Engineer: The target is the sulfur carrier protein ThiS from a Flavobacterium: MTSMVPFLGQLVAIPKVEPRFNTALNQLNSKGMELKINNQNKHFASSNLTVQALLDLEIPEKQNGIAIAINDTVIPKSNWNSHPLKETDTVLIISATQGG

The starting binder is an antibody Fv: VH: EVQLVQSGAEVKKPGESLKISCKGSGYTFTNDWISWVRQMPGKGLEWMGFIILNIGFTNYAPSFQGQVTISADKSISTAYLQWSSLKASDTAMYYCARLNLKGDYFALDSWGQGTLVTVSS VL: DIQMTQSPSSLSASVGDRVTITCRASQSIDKELAWYQQKPGKAPKLLIYAADNLESGVPSRFSGSGSGTDFTLTISSLQPEDFATYYCQQHDDFPFTFGQGTKVEIK

Here is the predicted structure of the unmutated complex.
């Protein structure tokens, strides 16, 4: 979204525009990351996520008894900290069922 | 109670295809993770991978990736293990087992009776 | 892959003996460990989950202990029906590897 300057077509460089409006424009124009997680699109402010960083956001408490797959490939826990995520990735987070 | 019933023993020749089954009963099979475990004659247990029945998602141990196909038909509560071209080294007992959480920890808490597959000329 | 090493590979013992089997992981697996019993011609059976929790219906003479890399299965007083092969398995990371097994035989 370009800066709406209803006065005279002046450029975004006009510092008299309210700072909150400029911040909102920067956030609307900034690259975050959109990921498909369990068939739902989600937006993240960071464009640089690893599998571990994603899991810390999505499952902040206990990460036992789960599997995470990126594009149908399970990522071993030993690789969670080093596996980068891309916007084209499909993420599946699966929890095992409690026994009896 | 949970029961896993496997298909019967198979005697095959190298190069033939085979699909063996593991049918669950006694509860809803919807979110269950079914693992396959190989035991070659006189050897120990080897974990091959799993399938989540209701969504068909599979995972393979690296040594079995590309060697077998794990699949399911959730409408009949059945998991499958399949070879497109059997080798003599595929001769083994094959178990299916339910991978569940006990408390917060995984365990194979229910096992099928096993399917003996013999591959010989 | 996480390697699981059992000791001993086999042992001979008499009824009434105290039997100890160890399992070592190649890296810390916390308490993500289970023990199984397999009798000849039969499917394995879950004995212990989460390193030290006894599965329902398993006799109290079986116990597990350990955390991290070193784990022990103990049979306090061996019974005739306990002659079998015992396996540990880790569930910390895929693939969920087994130990090579410990065969317990009649002395």
């Amino acid at each position: 979204m370009t800066s709406m300057v209803p006065f005279l077509g002046q450029l975004v460089a006009i510092p008299k525009v309210e700072p909150r409006f400029n911040t909102a424009l920067n956030q609307l124009n900034s690259k975050g990351m959109e990921l498909k997680i369990n068939n739902q699109n989600k937006h993240f402010a960071s464009s640089n996520l690893t599998v571990q960083a994603l899991l810390d956001l999505e499952i902040p408490e206990k990460q036992n008894g789960i599997a995470i797959a990126i594009n149908d490939t399970v990522i071993p826990k030993s690789n969670w900290n080093s596996h980068p995520l891309k916007e084209t990735d499909t993420v599946l987070i699966i929890s095992a069922t409690q026994g009896g | 109670e949970v029961q896993l019933v496997q298909s019967g023993a198979e005697v095959k020749k190298p190069g033939e295809s085979l699909k063996i089954s593991c049918k669950g009963s006694g509860y809803t099979f919807t979110n269950d993770w079914i693992s396959w475990v190989r035991q070659m004659p006189g050897k120990g247990l080897e974990w091959m991978g799993f399938i989540i029945l209701n969504i068909g998602f599979t995972n393979y141990a690296p040594s079995f990736q590309g060697q077998v196909t794990i699949s399911a038909d959730k409408s009949i509560s059945t998991a499958y293990l399949q070879w497109s071209s059997l080798k003599a080294s595929d001769t083994a007992m094959y178990y299916c087992a339910r991978l569940n959480l006990k408390g917060d920890y995984f365990a194979l808490d229910s096992w099928g009776q096993g399917t003996l597959v013999t591959v010989s000329s | 892959d996480i390697q699981m090493t059992q000791s001993p590979s086999s042992l001979s013992a008499s009824v009434g003996d105290r039997v100890t089997i160890t399992c070592r992981a190649s890296q810390s697996i916390d308490k993500e460990l289970a023990w199984y019993q397999q009798k000849p011609g039969k499917a394995p059976k879950l004995l212990i989950y989460a390193a030290d929790n006894l599965e329902s219906g398993v006799p109290s003479r079986f116990s597990g202990s350990g955390s991290g890399t070193d784990f022990t299965l103990t049979i306090s007083s061996l019974q005739p029906e306990d002659f079998a092969t015992y396996y540990c398995q880790q569930h910390d990371d895929f693939p969920f590897t087994f130990g090579q097994g410990t065969k317990v035989e009649i002395k």

Where do they meet?

Analyst: The heavy chain covers a hydrophobic strand surface around Ala67, Leu92 and Ile94 and holds the tail from Ala96 to Gly99. The light chain reaches Asn64 and the region around Lys77. Binder residues carry H: or L:, target residues have no prefix, and numbering is sequential along each chain. Every structure and effect on binding here comes from computation, not experiment.

Engineer: Would H:p.Gly103Tyr be expected to raise or lower binding relative to the start?

Analyst: Lower it, most likely. In CDR-H3, the H:Gly103 backbone hydrogen-bonds to Gln98. The candidate has no reliable pose, so crowding by the tyrosine ring is only a possible cause.

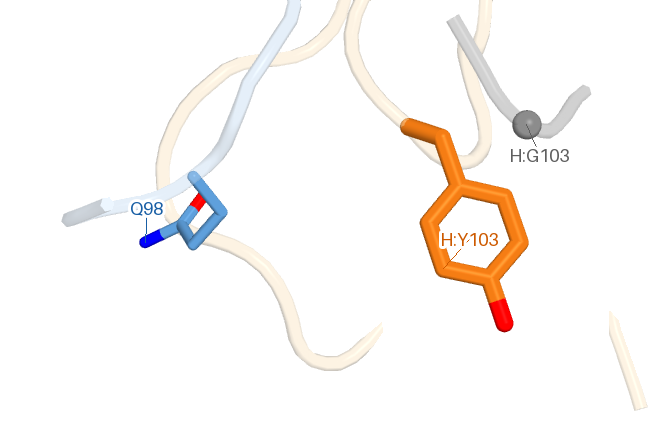
H:p.Gly103Tyr beside Gln98, with the old residue gray, the new one orange and the target blue. These views use one predicted model apiece and draw its polar contacts as dashes; the discussion ignores those that don't recur across predictions.

Engineer: Does H:p.Asp104Asn retain, exceed or fall short of the starting binding?

Analyst: It is predicted to retain it. Removing this CDR-H3 charge trades a salt bridge with Lys62 for a hydrogen bond to Gln98, while H:Gly103 loses its own. These may roughly balance, and the start remains the working design.

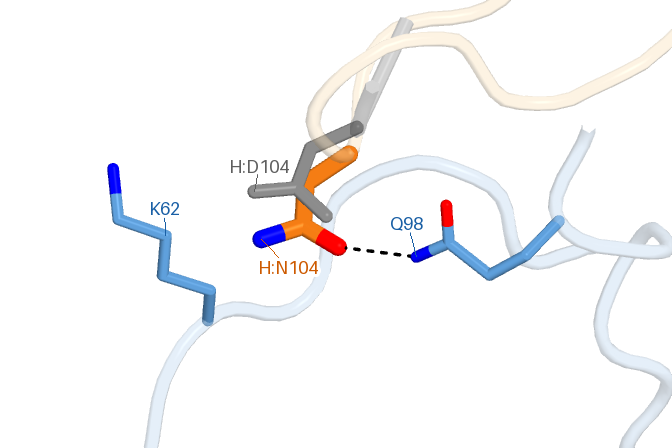
H:p.Asp104Asn with Lys62 and Gln98.

Engineer: Is the candidate with H:p.Leu101Glu and L:p.Asp92Ser a stronger binder?

Analyst: No, it is predicted to be weaker. H:Leu101 lies against Gly65 and the tail, pairing its backbone with those of Thr97 and Gly99, while L:Asp92 forms a salt bridge with Lys77. Burying a charge or removing that bridge could hurt, but the new pose is uncertain.

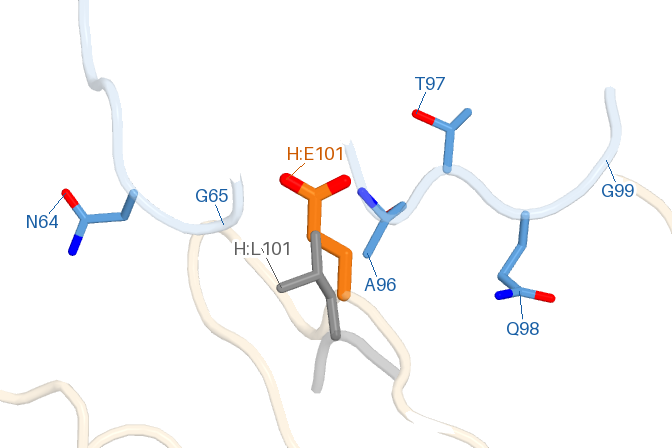
H:p.Leu101Glu near Gly65 and Ala96 to Gly99.

Engineer: Is modelled binding worse or better with H:p.Phe57Met and L:p.Asp93Pro?

Analyst: Worse. H:Phe57 in CDR-H2 covers Ala69, Asp72, Val74, Leu92 and Ile94, and L:Asp93 in CDR-L3 hydrogen-bonds to Lys77 and Ser78. Proline lacks the polar side chain for such bonds, though no dependable structure shows which change matters.

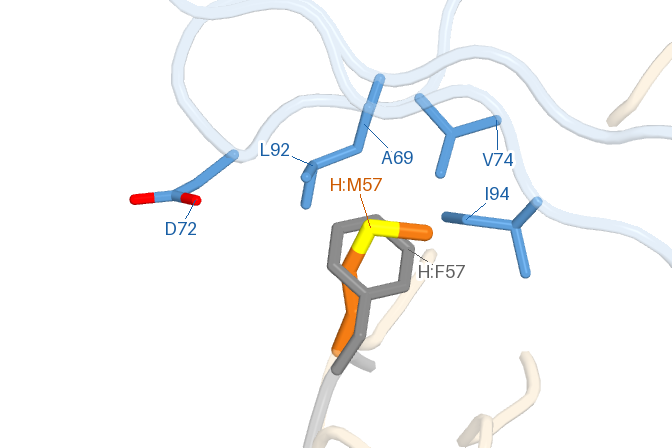
H:p.Phe57Met among Ala69, Asp72, Val74, Leu92 and Ile94.

Engineer: Would H:p.Leu101Pro with L:p.Glu32Asp be expected to raise or lower binding?

Analyst: Lower it, most likely. Proline removes a backbone NH available for pairing with the tail, and a shorter acid may miss the hydrogen bond from L:Glu32 to Asn64. Both are inferences, since the candidate's placement is unresolved.

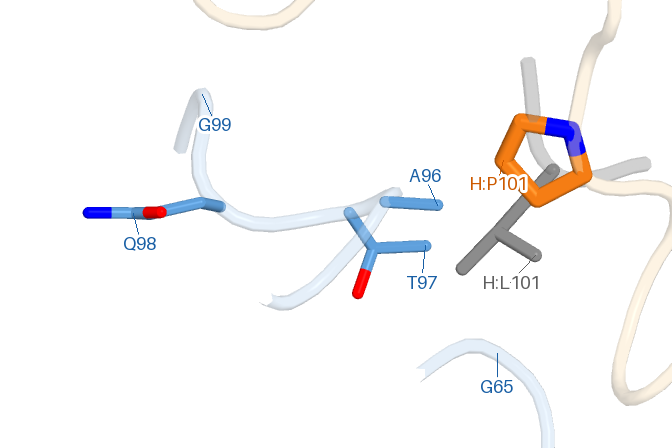
H:p.Leu101Pro near Gly65 and Ala96 to Gly99.

Engineer: Does H:p.Asp109Leu retain, exceed or fall short of the working design's binding?

Analyst: It exceeds it in the prediction. This CDR-H3 aspartate only grazes Gly99, whereas leucine rests against it. H:Asn100 also gains a hydrogen bond to the Thr97 backbone, and H:Asp104 meets Asn64. A nonpolar side chain may suit the tail's glycine end better than a charge. The change is kept.

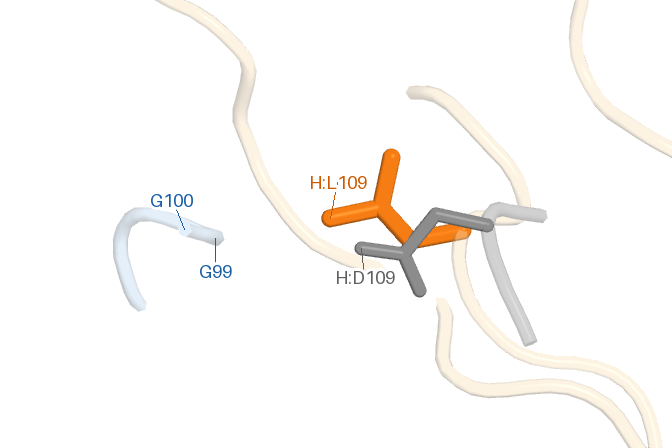
H:p.Asp109Leu beside Gly99 and Gly100.

Engineer: Does adding H:p.Asp104Gly and L:p.Phe94Leu make a stronger binder?

Analyst: No, a weaker one by prediction. Glycine gives up the Lys62 salt bridge, and the leucine in CDR-L3 meets Pro76 instead of Ala67 and Val74. H:Phe57 and H:Asn59 also lose Val74. Uncovering that hydrophobic spot may contribute, but the two changes cannot be separated.

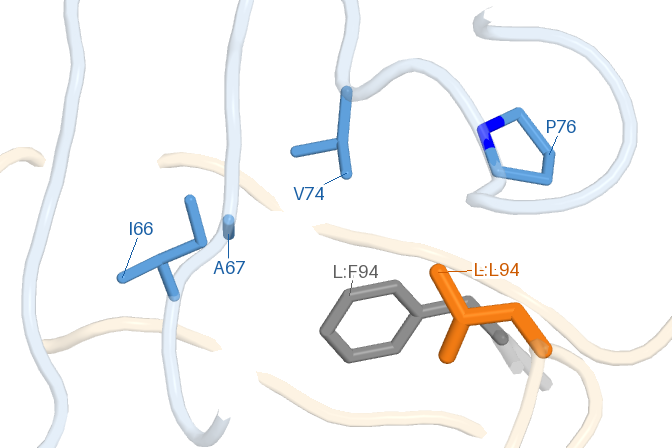
L:p.Phe94Leu with Ile66, Ala67, Val74 and Pro76.

Engineer: Is predicted binding worse or better with L:p.Phe94Arg alone?

Analyst: Far worse. The phenyl ring sits on Ala67 and Val74, which offer a charged group no partner. That mismatch is a plausible cause, although the candidate yields no trustworthy pose.

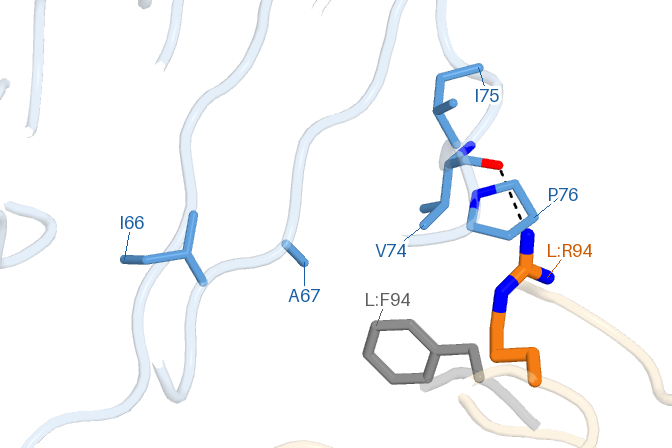
L:p.Phe94Arg near Ala67, Val74 and Pro76.

Engineer: Would H:p.Ile55Tyr be expected to raise or lower binding?

Analyst: Raise it, most likely. The CDR-H2 isoleucine scarcely reaches Leu92 and Ile94, while tyrosine lies against both, so its longer ring probably fills a gap over the strand. H:Trp33 gains Ile66, though H:Phe57 loses Val74 and L:Phe94 loses Ala67. The tyrosine joins the working design.

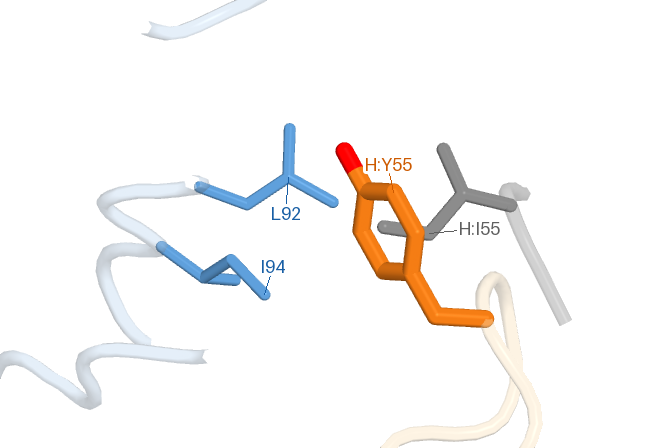
H:p.Ile55Tyr beside Leu92 and Ile94.

Engineer: Does H:p.Ile52Phe with L:p.Asp93Tyr retain, exceed or fall short of that design's binding?

Analyst: It is predicted to fall far short. H:Ile52 already touches Ile94, and L:Asp93 fits against Pro76 while bonding to the helix at Lys77 and Ser78. Rings may crowd either site, but the new contacts cannot be assigned reliably.

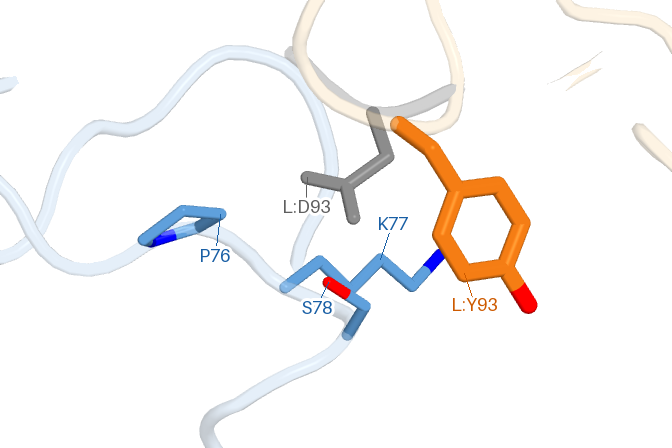
L:p.Asp93Tyr, laid onto the earlier pose, with Pro76, Lys77 and Ser78.

Engineer: Is the candidate with H:p.Asp32Lys and H:p.Phe106Ser a stronger binder?

Analyst: No, it is modelled as far weaker. H:Asp32 only brushes Thr97, whereas H:Phe106 in CDR-H3 covers Gly65 and Ala96. Serine may leave a hollow over those small residues, but with paired changes and no settled pose, the charge reversal could also be responsible.

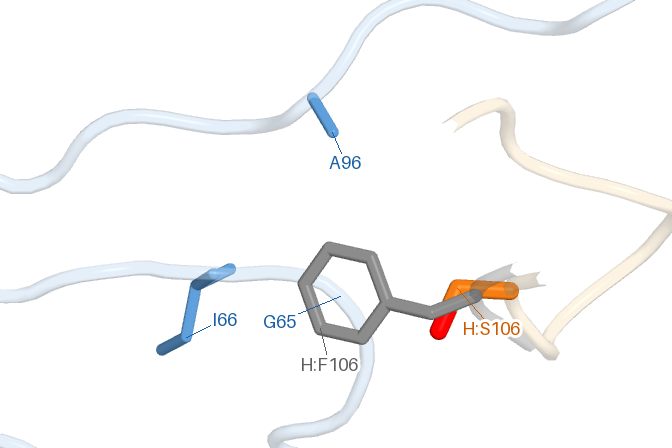
H:p.Phe106Ser, laid onto the earlier pose, with Gly65, Ile66 and Ala96.

Engineer: Is computed binding worse or better with H:p.Asp32Tyr and H:p.Phe57Ile?

Analyst: Better. The CDR-H1 tyrosine rests on Thr97 and hydrogen-bonds to the Gln98 backbone, while isoleucine keeps only Asp72 from the old ring's contacts. H:Phe106 gains Ile66 and L:Phe94 regains Ala67, but H:Trp33 loses Ile66 and Ser95, and H:Leu109 leaves Gly99. The new hold on the tail may outweigh the losses, though neither change is isolated. Both carry forward.

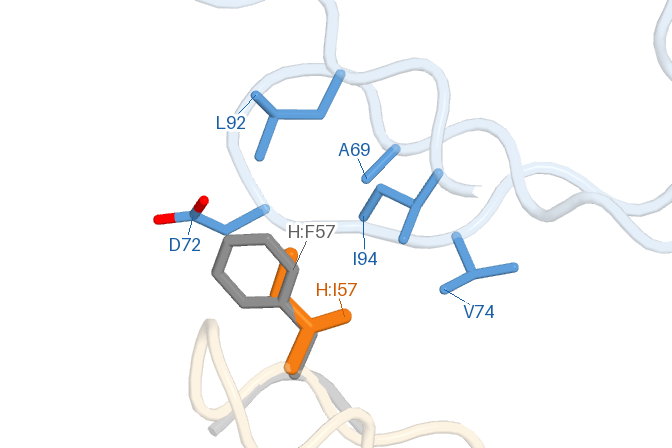
H:p.Phe57Ile, with the old binder laid onto the new pose, near Ala69, Asp72, Leu92 and Ile94.

Engineer: Would H:p.Leu101Ser with H:p.Asp104His be expected to raise or lower binding?

Analyst: Lower it, most likely. Serine makes a backbone bond to Ala96 but loses leucine's packing and its pairing with Thr97 and Gly99. Histidine trades the Lys62 salt bridge for contact with Asn64 and a backbone bond to Gly65. H:Asn31, H:Asn100 and H:Gly103 also lose tail contacts, suggesting a looser hold.

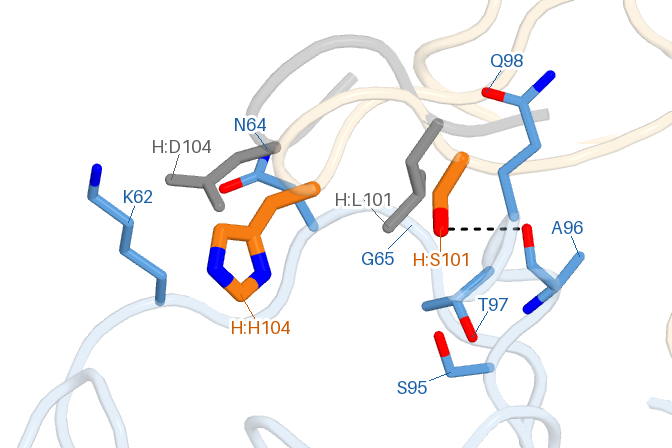
H:p.Leu101Ser and H:p.Asp104His with Lys62, Asn64, Gly65 and Ser95 to Gln98.

Engineer: Does H:p.Leu101Ser with H:p.Phe106Trp retain, exceed or fall short of the working design's binding?

Analyst: It falls far short in the prediction. Serine holds only Ala96, and tryptophan keeps Gly65 and Ala96 but exchanges Ile66 for Leu8. The binder shifts, and H:Asn31 and H:Tyr32 lose their bonds to the tail. Extra bulk nearby apparently cannot replace the leucine.

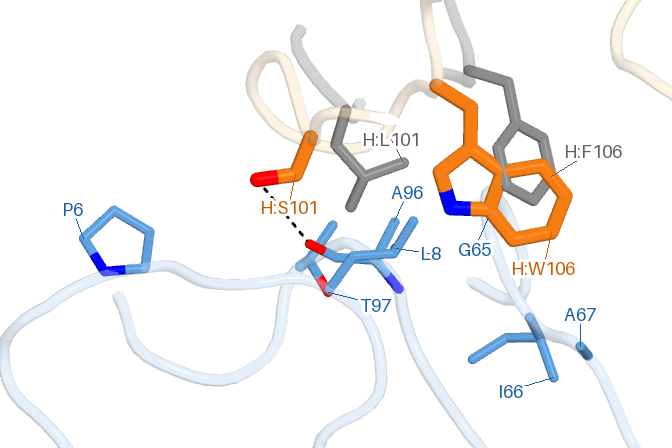
H:p.Leu101Ser and H:p.Phe106Trp with Leu8, Gly65, Ile66 and Ala96.

Engineer: Do H:p.Tyr32His and H:p.Gly103Arg give a stronger binder?

Analyst: No, a far weaker one by prediction. Histidine keeps none of tyrosine's hold on Thr97 and Gln98, and arginine loses glycine's bond to Gln98, merely skimming Ala96 and Thr97. The pose moves and H:Leu101 leaves Gly65. Together with the earlier H:p.Gly103Tyr, this suggests little room for bulk at H:Gly103.

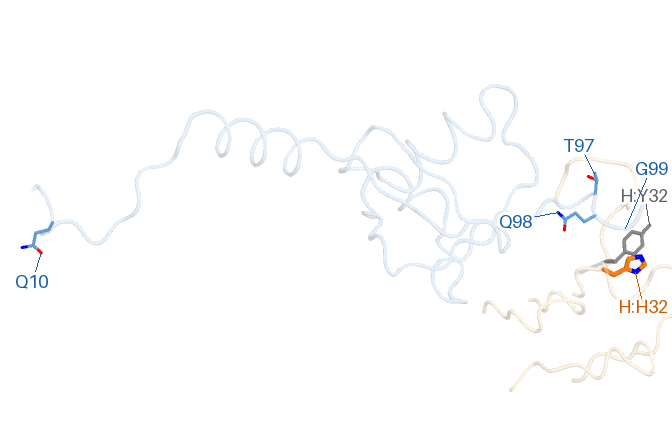
H:p.Tyr32His near Gln10, Thr97, Gln98 and Gly99.

Engineer: Is predicted binding worse or better with H:p.Asn31Met and H:p.Asn100Tyr?

Analyst: Neither; it is about the same. Methionine keeps the backbone bond to Thr97 and adds one to Gln10, while tyrosine touches Gly99 as asparagine does. H:Asp104 gains hydrogen bonds as H:Tyr32, H:Gly103 and L:Glu32 lose theirs, perhaps an even trade. The working design stays as it is.

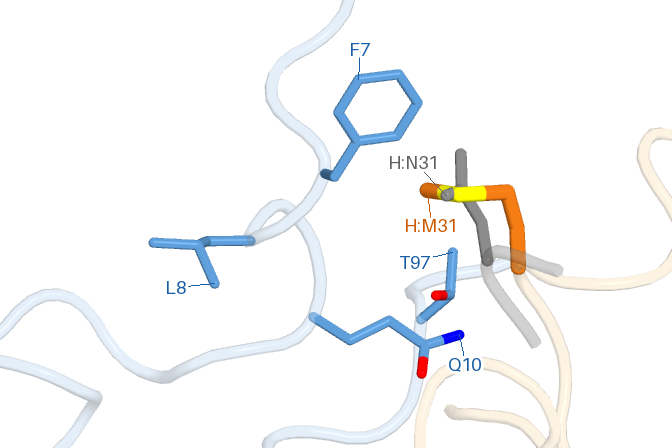
H:p.Asn31Met with Phe7, Leu8, Gln10 and Thr97.

Engineer: Would H:p.Trp33Tyr with H:p.Leu101Thr be expected to raise or lower binding?

Analyst: Lower it sharply, most likely. H:Trp33 spans Ala67, Ile94 and Ala96, and H:Leu101 holds the adjoining tail. Smaller, more polar residues may underfill this central region, though no convincing pose confirms it.

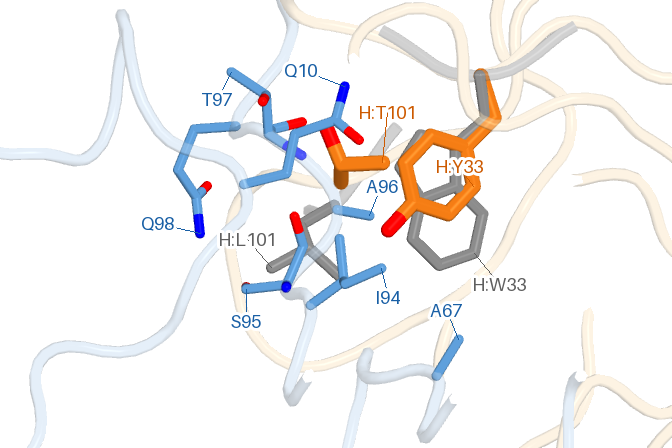
H:p.Trp33Tyr and H:p.Leu101Thr, laid onto the earlier pose, with Ala67 and Ile94 to Gln98.

Engineer: Does H:p.Leu101Ser alone retain, exceed or fall short of the working design's binding?

Analyst: It is predicted to fall short. Serine touches only Ala96, and the backbone pairing with Thr97 and Gly99 disappears. H:Tyr32 and H:Asn100 now lean on Gln98, but H:Tyr32 and H:Gly103 lose their bonds to it. Leucine's bulk probably positions the tail for backbone bonding.

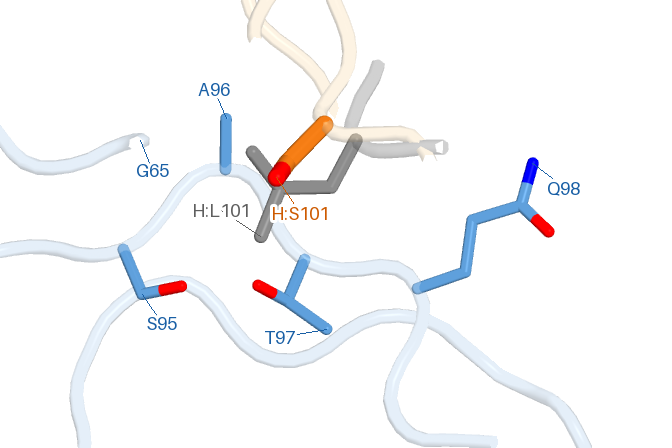
H:p.Leu101Ser with Gly65 and Ser95 to Gln98.

Engineer: Which design is best overall?

Analyst: The one carrying H:p.Asp109Leu, H:p.Ile55Tyr, H:p.Asp32Tyr and H:p.Phe57Ile. Its predicted binding is far better than the start's, and its interface is modelled with confidence.

Its sequence is: VH: EVQLVQSGAEVKKPGESLKISCKGSGYTFTNYWISWVRQMPGKGLEWMGFIILNYGITNYAPSFQGQVTISADKSISTAYLQWSSLKASDTAMYYCARLNLKGDYFALLSWGQGTLVTVSS VL: DIQMTQSPSSLSASVGDRVTITCRASQSIDKELAWYQQKPGKAPKLLIYAADNLESGVPSRFSGSGSGTDFTLTISSLQPEDFATYYCQQHDDFPFTFGQGTKVEIK

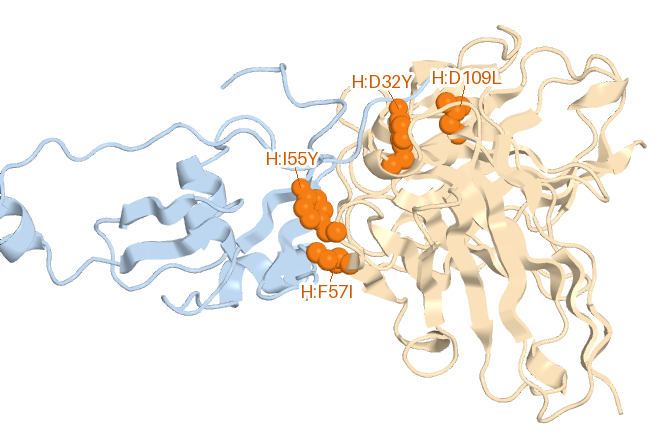
The final complex, with the target pale blue, the binder pale orange and the changed side chains as orange spheres.

Engineer: What does this target want from a binder?

Analyst: The predictions favor holding the tail through both packing and backbone hydrogen bonds. That means leucine at H:101, glycine at H:103, and the aromatic rings of H:Tyr32, H:Trp33 and H:Phe106, although the evidence for those rings comes from paired changes. On the hydrophobic face, they favor H:Tyr55 reaching Leu11, Leu92 and Ile94, H:Ile52 beside it, and L:Phe94 over Ala67 and Val74. Leucine is preferred to aspartate at H:109, even though its Gly99 contact does not persist.

Acidic residues appear to suit the polar edge, with L:Asp92 and L:Asp93 at Lys77 and Ser78, while the salt bridge from H:Asp104 to Lys62 seems replaceable. The predictions argue against serine at H:101, a bulky residue at H:103 and arginine at L:94, and every paired change that removes H:Leu101 also fares worse.